The target is an Lrp/AsnC family transcriptional regulator from the TACK group.

Target sequence: METGYILFSLKPGQKKDFILRIRKVKHVKEARLVLGNWDAIAKVEAEDVKELEKVFFNNIDKIPGLASSRLYIKACPRTRK

Starting antibody Fv, with VH and VL each numbered sequentially: VH: QVQLVQSGAEVKKPGSSVKVSCKASGGLSPFDTISWVRQAPGQGLEWMGWILPVFDITNYAQKFQGRVIITADESSNTAYMELNSLKSEDTAVYYCAKNGEFKDSDDDWVYIDVMDIWGQGTMVTVSS VL: DIVLTQTPLSLPVSLGDQASISCRSSQSLEDSDGNTFLHWYLQKPGQSPKLLIYKVSDRASGVPDRFSGSGSGTDFTLKISRVEAEDLGVYFCSQTLDSKVITFGAGTKLELK

Folding the sequences together gives this model.
């Protein structure tokens, strides 16, 4: 299970529609509008990094209203026993 | 409700460094931002910078660039502010503060980069 | 940096008075979506600052309705309809239009005559 976080910049006037659409994407676990340096933030989870990137490029990056986005994949801790 | 608890008062000599801690005793949400603000005796508020711990993203006020280091330890829900090369004019109360989540006019929850929850403050005195 | 100019710097009042505090910004605090990033804090004597009003006119949780904020563009006002003793302290306006450069006004001390 891999976790990613996405920072969004959105086109003016499209923030509400964008947030409603992204919350419907299967792998998106949480999304919030932000009034600050970014316009929205999302948490995504998938089985592996390949699936995270697939969700990002195929589903999220194509949502109307998006100006830019950056996917940050949180590094998994090494497993120790 | 989140509460921010800061480390205790410190007395420092010029040229030294100070590191103030700020623990979120209700935990931090992944989207929380911690700001640092100082107030010299009898003076106003001066923003120093913030950190978004989930992304380890920091931003510093230009005045403090090169002297301040803001860090966070997610596992302990603690942020830190280190100020180097201390001078007497750095004598102040140092506050940490967390952004807030608010309902908008459509009853949706939104993060707003305001200083909603404040720590109790840490007095740092720089004297010879 | 965006400069915030507060007037007056000291506001003597009697309990029950109406009080009005002005904050003027060196540039518009409105973003491209029409949100305006002007906020008000109250610092009571010996306490940490507390968020009072965000986005010009929205009251923070637990803030009484005798506090109201108004304004647009560069000119903003905080009003207290009937001053109570717990309202005494220093009021700061603050802007977060560009969260990379947060600034505060110099403060307005609300104090008894």
């Amino acid at each position: 299970m891999e976790t990613g976080y996405i920072l969004f910049s959105l086109k003016p006037g499209q923030k509400k529609d964008f947030i409603l659409r992204i919350r419907k994407v299967k792998h998106v676990k949480e999304a919030r509008l932000v009034l600050g340096n970014w316009d929205a933030i999302a948490k995504v989870e998938a089985e592996d990094v390949k699936e995270l990137e697939k969700v990002f490029f195929n589903n999220i990056d194509k949502i109307p209203g998006l100006a830019s986005s950056r996917l940050y994949i949180k590094a998994c801790p090494r497993t120790r026993k | 409700q989140v509460q921010l608890v800061q480390s205790g008062a410190e007395v420092k000599k010029p040229g030294s460094s100070v590191k103030v801690s700020c623990k979120a005793s209700g935990g931090l949400s992944p989207f929380d931002t911690i700001s640092w603000v100082r107030q010299a005796p009898g003076q106003g508020l001066e923003w120093m910078g913030w950190i978004l711990p989930v992304f380890d993203i920091t931003n510093y006020a230009q005045k403090f660039q090169g002297r301040v280091i803001i860090t966070a330890d997610e596992s302990s829900n603690t942020a830190y502010m280190e100020l180097n090369s201390l001078k007497s004019e750095d004598t102040a109360v140092y506050y940490c503060a967390k952004n807030g989540e608010f309902k908008d006019s459509d009853d949706d929850w939104v993060y707003i980069d305001v200083m909603d929850i404040w720590g109790q403050g840490t007095m740092v005195t720089v004297s010879s | 940096d965006i400069v915030l100019t507060q007037t007056p710097l000291s506001l003597p009042v009697s309990l029950g008075d109406q009080a009005s505090i002005s904050c003027r910004s060196s540039q518009s605090l409105e973003d491209s979506d029409g949100n305006t990033f002007l906020h008000w804090y109250l610092q009571k004597p010996g306490q940490s600052p507390k968020l009072l009003i965000y986005k010009v006119s929205d009251r923070a949780s637990g803030v009484p309705d005798r506090f109201s904020g108004s304004g647009s563009g560069t000119d903003f006002t905080l009003k207290i309809s009937r001053v109570e003793a717990e309202d005494l302290g220093v009021y700061f306006c603050s802007q977060t239009l560009d969260s990379k450069v947060i600034t505060f006004g110099a403060g307005t001390k609300l104090e008894l005559k």

All structures and binding effects described here are computed predictions, and none has been measured.

Round 1. What does VL N35L + F37A, in CDR-L1, do to the starting design?

Prediction: The pair is predicted to weaken binding. Both original side chains pack against Leu35 in a target loop. The new leucine still does, but alanine makes no steady contact, and VH Phe31 loses target Ala42. Uncovering the target's hydrophobic leucine is a plausible cost, though neither edit is tested alone.

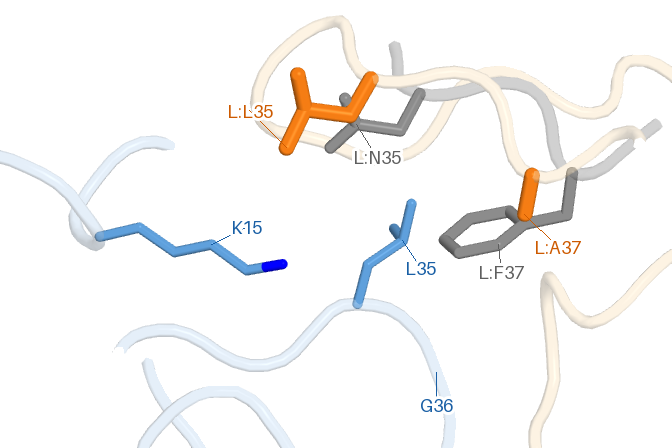
VL N35L + F37A beside target Lys15, Leu35 and Gly36, with old side chains gray, new ones orange and target residues blue. Only one of the repeated predictions is pictured each time, with dashes for its possible hydrogen bonds; the text follows the consensus of the predictions, so the two can differ.

Round 2. How does VL F37L fare?

Prediction: It ranks higher and becomes the parent sequence. Like phenylalanine, leucine packs against target Leu35. A branched side chain may fit there better than a flat ring while keeping the reach that alanine lacks.

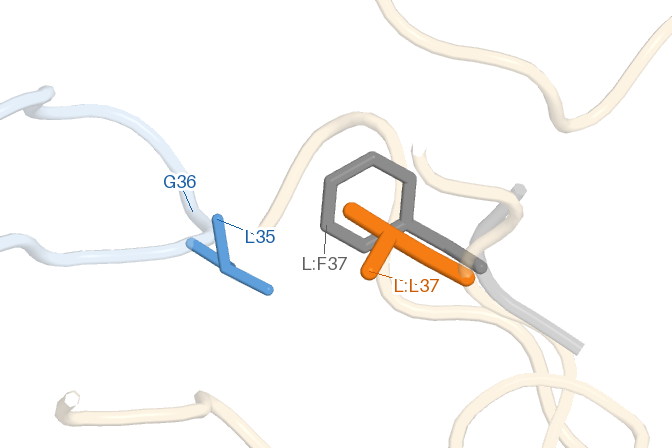
VL F37L with target Leu35 and Gly36.

Round 3. What follows from VH D104T with VL S32A + S99L + K100V?

Prediction: A large predicted loss, with no reliable placement on the target. In the parent sequence, VL Ser32 touches target Pro12, VL Ser99 and Lys100 meet target Asn37, and VH Asp104 has no steady partner. Hydrophobic replacements may suit the polar asparagine poorly, but the cause cannot be isolated.

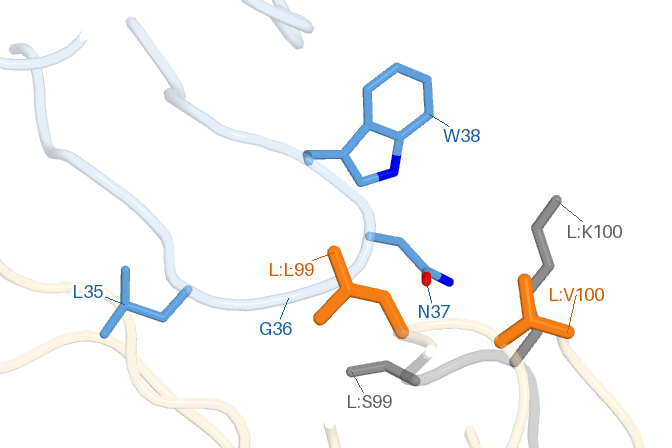
VL S99L + K100V laid onto the parent sequence's pose, near target Leu35, Gly36, Asn37 and Trp38.

Round 4. What is the effect of VH E101W, in CDR-H3?

Prediction: This edit is predicted to diminish binding. Glutamate's salt bridge to Arg32, on a target strand, gives way to tryptophan packing, and VH Tyr111 loses its own contact with that arginine. In this setting, the ring apparently fails to repay those losses.

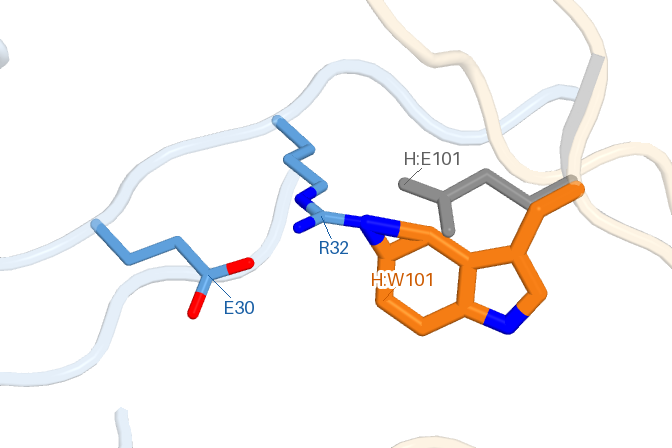
VH E101W with target Glu30 and Arg32.

Round 5. How does VH I57L + Y111I compare with the parent sequence?

Prediction: It is expected to be a stronger binder, and both edits carry forward. In CDR-H2, VH Leu57 packs against target Tyr72, which isoleucine only grazed. In CDR-H3, VH Ile111 keeps tyrosine's packing on target Arg32 and Val34 and its backbone hydrogen bonds to target Leu33 and Leu35. Isoleucine favors extended backbones and may suit this strand-like pairing, although either edit could supply the gain.

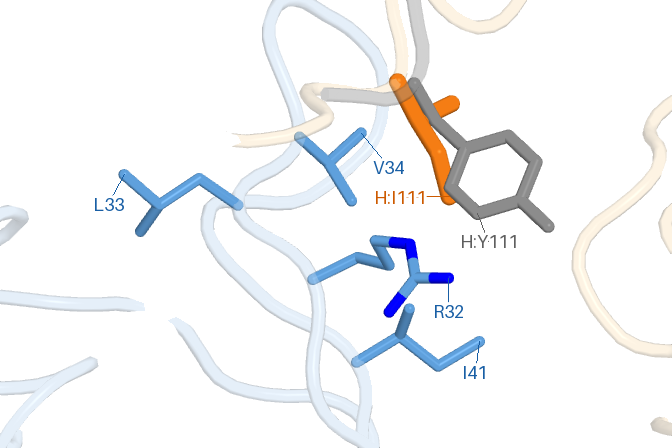
VH Y111I with target Arg32, Leu33, Val34 and Ile41.

Round 6. What happens with VH P30H + I111R and VL S32P + L37F?

Prediction: The variant ranks far lower. VH His30, VL Pro32 and VL Phe37 retain their predecessors' contacts with target Tyr5, Pro12 and Leu35, respectively. VH Arg111 keeps the backbone bonds and target Val34 but loses target Arg32, perhaps through charge repulsion. The set also undoes the favorable edit of round 2.

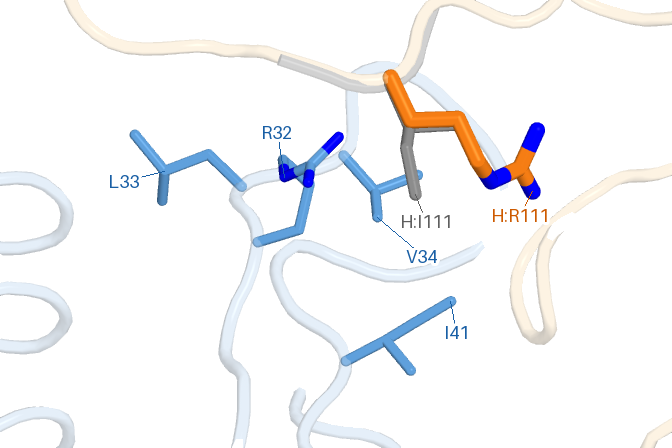
VH I111R with target Arg32, Leu33, Val34 and Ile41.

Round 7. What does VH F55W do in CDR-H2?

Prediction: It is predicted to weaken binding. Tryptophan covers the same strand residues as phenylalanine (target Tyr5, Leu7, Ile41 and Tyr72) and adds Ile6, while VH Phe31 loses target Tyr5. The larger ring may crowd its present neighbors.

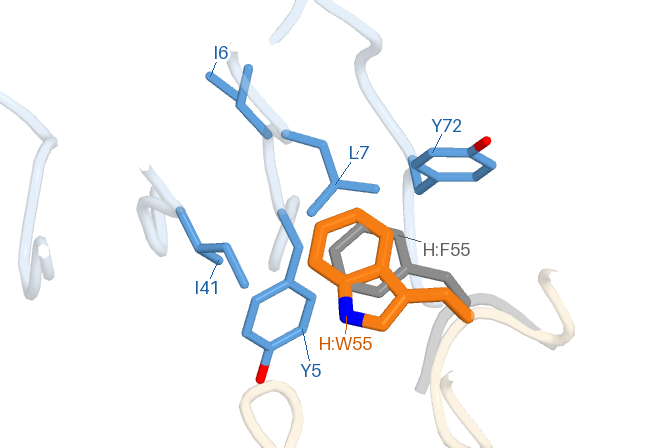
VH F55W with target Tyr5, Ile6, Leu7, Ile41 and Tyr72.

Round 8. Where does VH V54F + W109F + I111Y + D113S rank?

Prediction: Lower than the parent sequence. VH Phe54 and Tyr111 preserve the old contacts, VH Phe109 packs on target Arg32 where tryptophan only brushed it, and VH Ser113 adds a hydrogen bond to target Asn37. Meanwhile, VH Phe31 loses target Tyr5 and VH Val110 loses target Leu35. Those hydrophobic contacts may outweigh the additions.

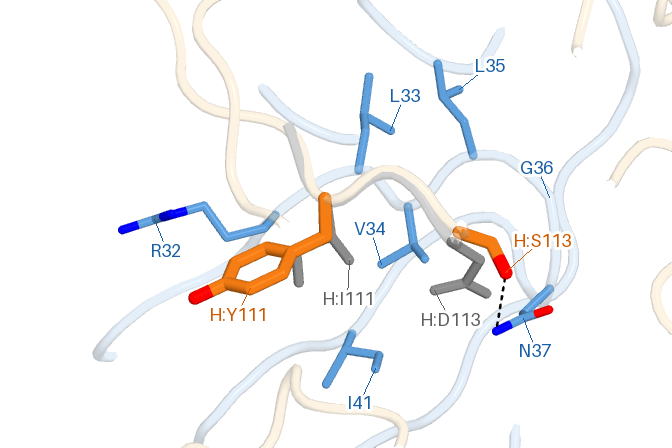
VH I111Y + D113S along target Arg32 through Asn37, with Ile41.

Round 9. What does VH E101W do in the current parent sequence?

Prediction: Here it is predicted to boost binding, and it is kept. Tryptophan again trades the salt bridge for packing on target Arg32, but now VH Asp108 forms a salt bridge with that arginine. VH Val110 loses target Leu35.

Only VH I57L + Y111I separates this variant from that of round 4. The smaller residue at 111 plausibly lets the ring lie against the arginine while aspartate balances the charge.

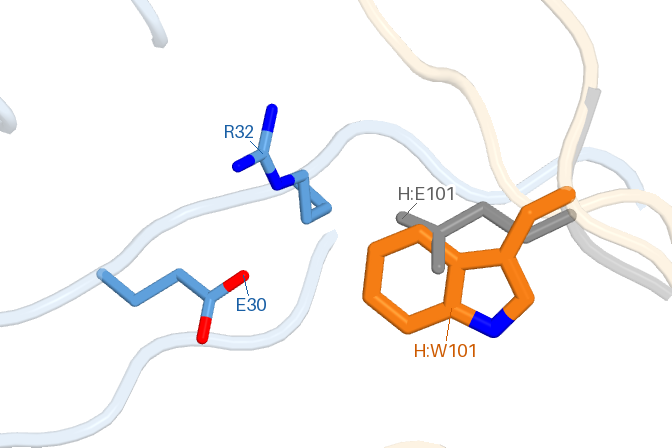
VH E101W with target Glu30 and Arg32.

Round 10. What comes of VH L52F + F55W + D113F with VL S32K?

Prediction: A predicted gain, and all four edits join the parent sequence. VH 52 shifts from target Trp38 to Ile41, while VH Trp55 keeps phenylalanine's partners. VH Phe113 gives up hydrogen bonds to the target backbone at Leu35 and Asn37 and instead packs on target Val34 and Trp38. VL Lys32 retains target Pro12 and adds a salt bridge to target Asp39.

Elsewhere, VH Leu57 and Val110 regain packing, VH Phe31 and Val54 lose target Tyr5, VL Ser99 stops packing on target Asn37, and VL Asp33 comes near the like-charged target Asp39. Hydrophobic coverage and the new charge pair may outweigh these costs. No edit earns individual credit, and F55W alone ranked lower in round 7.

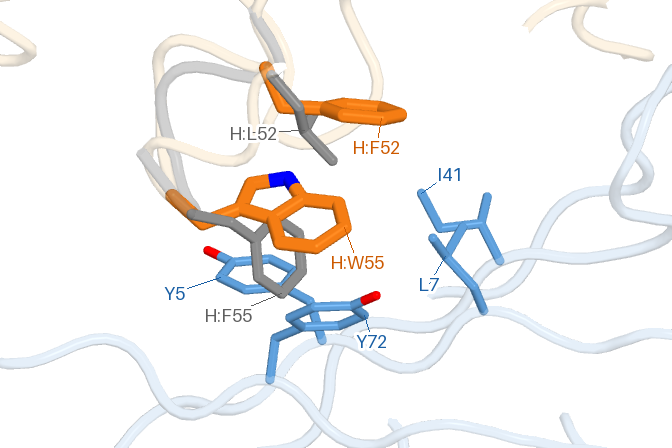
VH L52F + F55W with target Tyr5, Leu7, Ile41 and Tyr72, the old binder laid onto the new pose.

Round 11. How does VL L97I, in CDR-L3, fare?

Prediction: It ranks about the same, so the parent sequence stays. Both isomers merely skim target Gly36 and Asn37. VH Phe31 recovers target Tyr5 and VL Ser99 loses a hydrogen bond to the target Asn37 backbone, with no evident net effect.

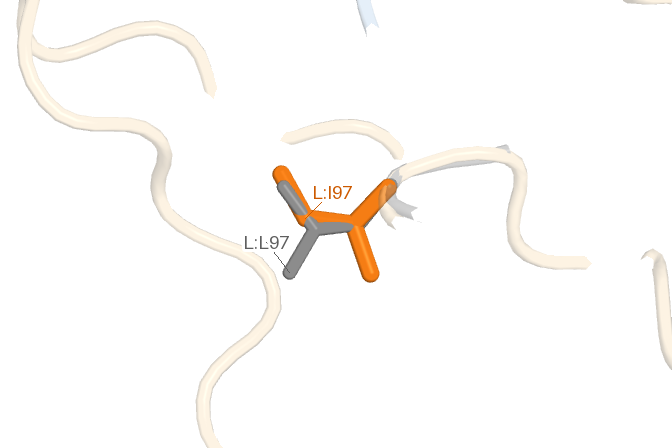
VL L97I, with no target residue close enough to draw.

Round 12. What about VL D98N, next door?

Prediction: Predicted binding is essentially unchanged, and the edit is not kept. Either side chain only grazes target Asn37, so the charge seems to matter little.

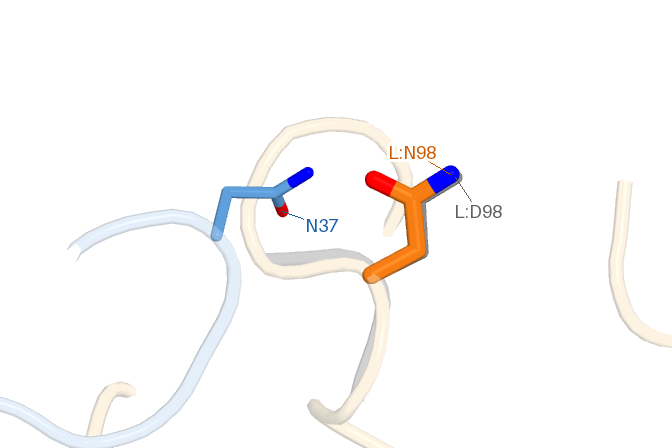
VL D98N with target Asn37.

Round 13. What results from VH I111R with VL D31Y + L97Q + D98L?

Prediction: This is expected to be a much weaker binder, and it finds no dependable pose. The three original VL residues make only glancing contact, whereas VH Ile111 lies against target Arg32 and Val34. As in round 6, arginine at 111 is a suspect, though an unproven one.

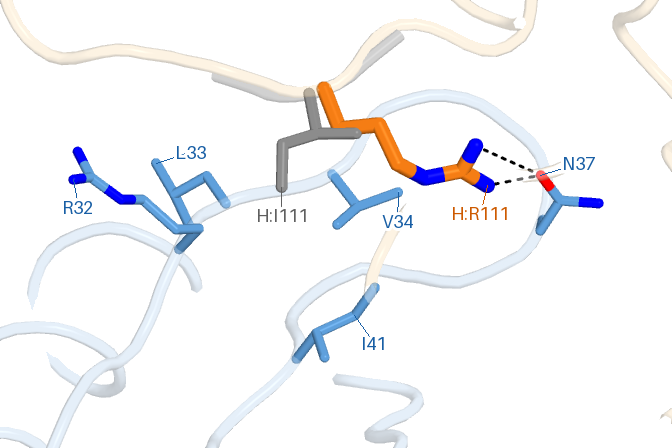
VH I111R with target Arg32, Leu33, Val34, Asn37 and Ile41.

Round 14. How does VH V54E + D104M + F113T with VL K100H perform?

Prediction: It is predicted to diminish binding. VH Glu54 gains a hydrogen bond to target Tyr5 and a salt bridge to target Lys43, but VH Met104 forfeits the salt bridge to target Lys16. VH Thr113 swaps packing on target Val34 and Trp38 for hydrogen bonds to the target Leu35 backbone, and VL His100 loses target Asn37 and Trp38. Neighbors pick up some packing, apparently too little to compensate.

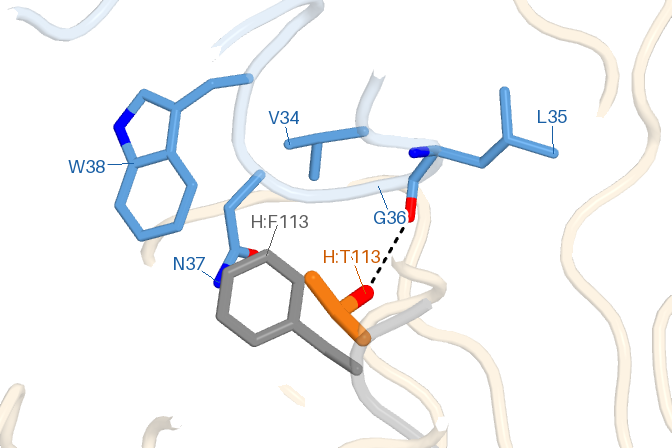
VH F113T along the target loop from Val34 to Trp38.

Round 15. What does VH V54I do?

Prediction: It ranks level with the parent sequence, which is retained. Isoleucine, like valine, sits at the fringe of target Tyr5 and Lys74, and its extra carbon finds no firm contact.

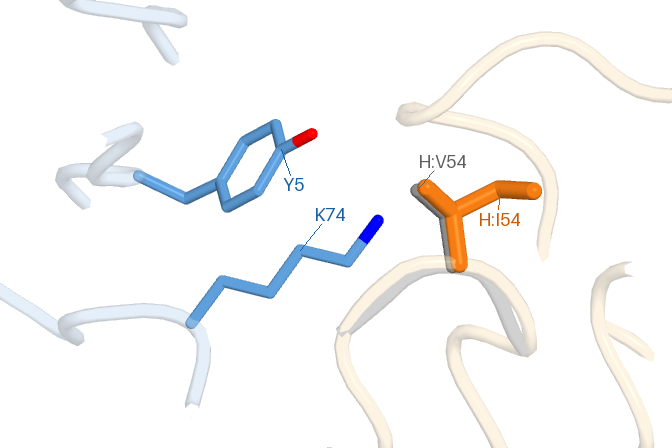
VH V54I with target Tyr5 and Lys74.

Round 16. What is the effect of VH W101E + I111Y + F113N with VL K32D?

Prediction: A large predicted loss. VH Glu101 restores its salt bridge to target Arg32 and VH Tyr111 keeps isoleucine's contacts, but VH Asn113 exchanges packing on target Val34 and Trp38 for a backbone bond to target Leu35. VL Asp32 loses the salt bridge to target Asp39 and may repel it. VH Phe31 and Trp55 also shed strand contacts, and gains at target Lys16 and Asn37 seem insufficient.

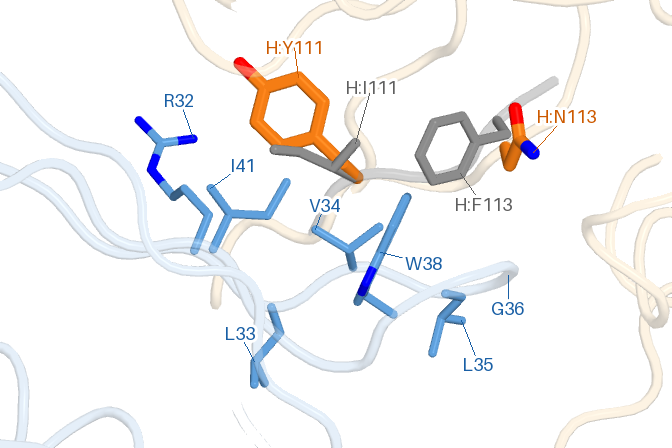
VH I111Y + F113N with target Arg32 through Gly36, Trp38 and Ile41.

Round 17. How does VL S99W fare in CDR-L3?

Prediction: It ranks lower. Serine's hydrogen-bond network with target Asn37 thins, while tryptophan packs on target Val34, Gly36 and Trp38. VH Trp50 and Phe113 both lose target Trp38, and VH Trp55 loses target Ile41. The ring seems to compete for a surface that VH already covers.

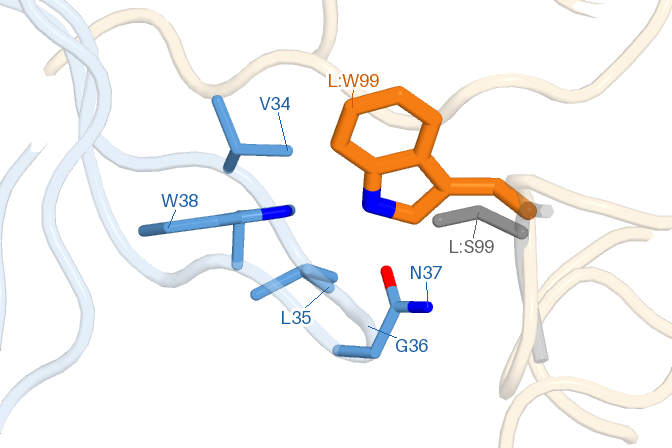
VL S99W along the target loop from Val34 to Trp38.

Round 18. What follows from VH F31L + I111V?

Prediction: The pair is predicted to weaken binding sharply. In CDR-H1, VH Leu31 keeps target Arg32 and Ile41 but loses Glu30, Ala42 and Lys43. VH Val111 holds the backbone bonds and target Val34 yet no longer reaches target Arg32. Both smaller side chains probably leave the strand surface underpacked.

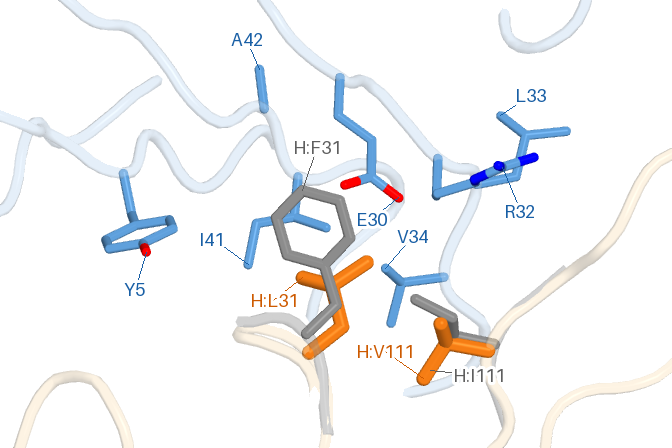
VH F31L + I111V with target Tyr5, Glu30, Arg32, Leu33, Val34, Ile41 and Ala42.

The best design overall comes from round 10 and carries VH L52F + F55W + I57L + E101W + Y111I + D113F and VL S32K + F37L. It ranks far higher than the start, and its predicted interface is confident.

Final sequence: VH: QVQLVQSGAEVKKPGSSVKVSCKASGGLSPFDTISWVRQAPGQGLEWMGWIFPVWDLTNYAQKFQGRVIITADESSNTAYMELNSLKSEDTAVYYCAKNGWFKDSDDDWVIIFVMDIWGQGTMVTVSS VL: DIVLTQTPLSLPVSLGDQASISCRSSQSLEDKDGNTLLHWYLQKPGQSPKLLIYKVSDRASGVPDRFSGSGSGTDFTLKISRVEAEDLGVYFCSQTLDSKVITFGAGTKLELK

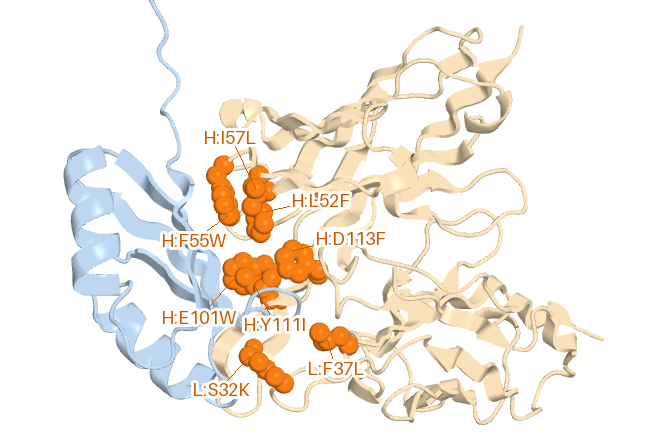
The whole final complex, with the target pale blue, the binder pale orange and side chains that differ from the start as orange spheres.

On this target, the predictions favor broad hydrophobic coverage of the strands. VH Phe31 spans target Glu30, Arg32 and Ile41 through Lys43, while aromatic VH 52 and 55 and VH Leu57 together cover target Tyr5, Leu7, Ile41 and Tyr72. CDR-H3 pairs its backbone with target Leu33 and Leu35 through VH 111, where isoleucine appears the best fit, although it was never changed alone. Target Arg32 favors tryptophan at VH 101 in a setting that includes VH Ile111 and a salt bridge from VH Asp108.

Along the target loop, the predictions favor leucine at VL 37 against Leu35, phenylalanine at VH 113 against Val34 and Trp38, and polar VL Ser99 and Lys100 at Asn37. Opposite charges line the rim: VL Lys32 meets target Asp39, VL Asp33 meets target Lys15, and CDR-H3 aspartates meet target Lys16 and Arg23. Conservative edits at VH 54, VL 97 and VL 98 change little.

The predictions argue against bulk at VL 99 and, less directly because other edits came along, against arginine at VH 111, an acid at VL 32, alanine at VL 37, and shrinking VH 31 and 111 together. They favor large rings where the neighboring side chains can keep or replace their own contacts.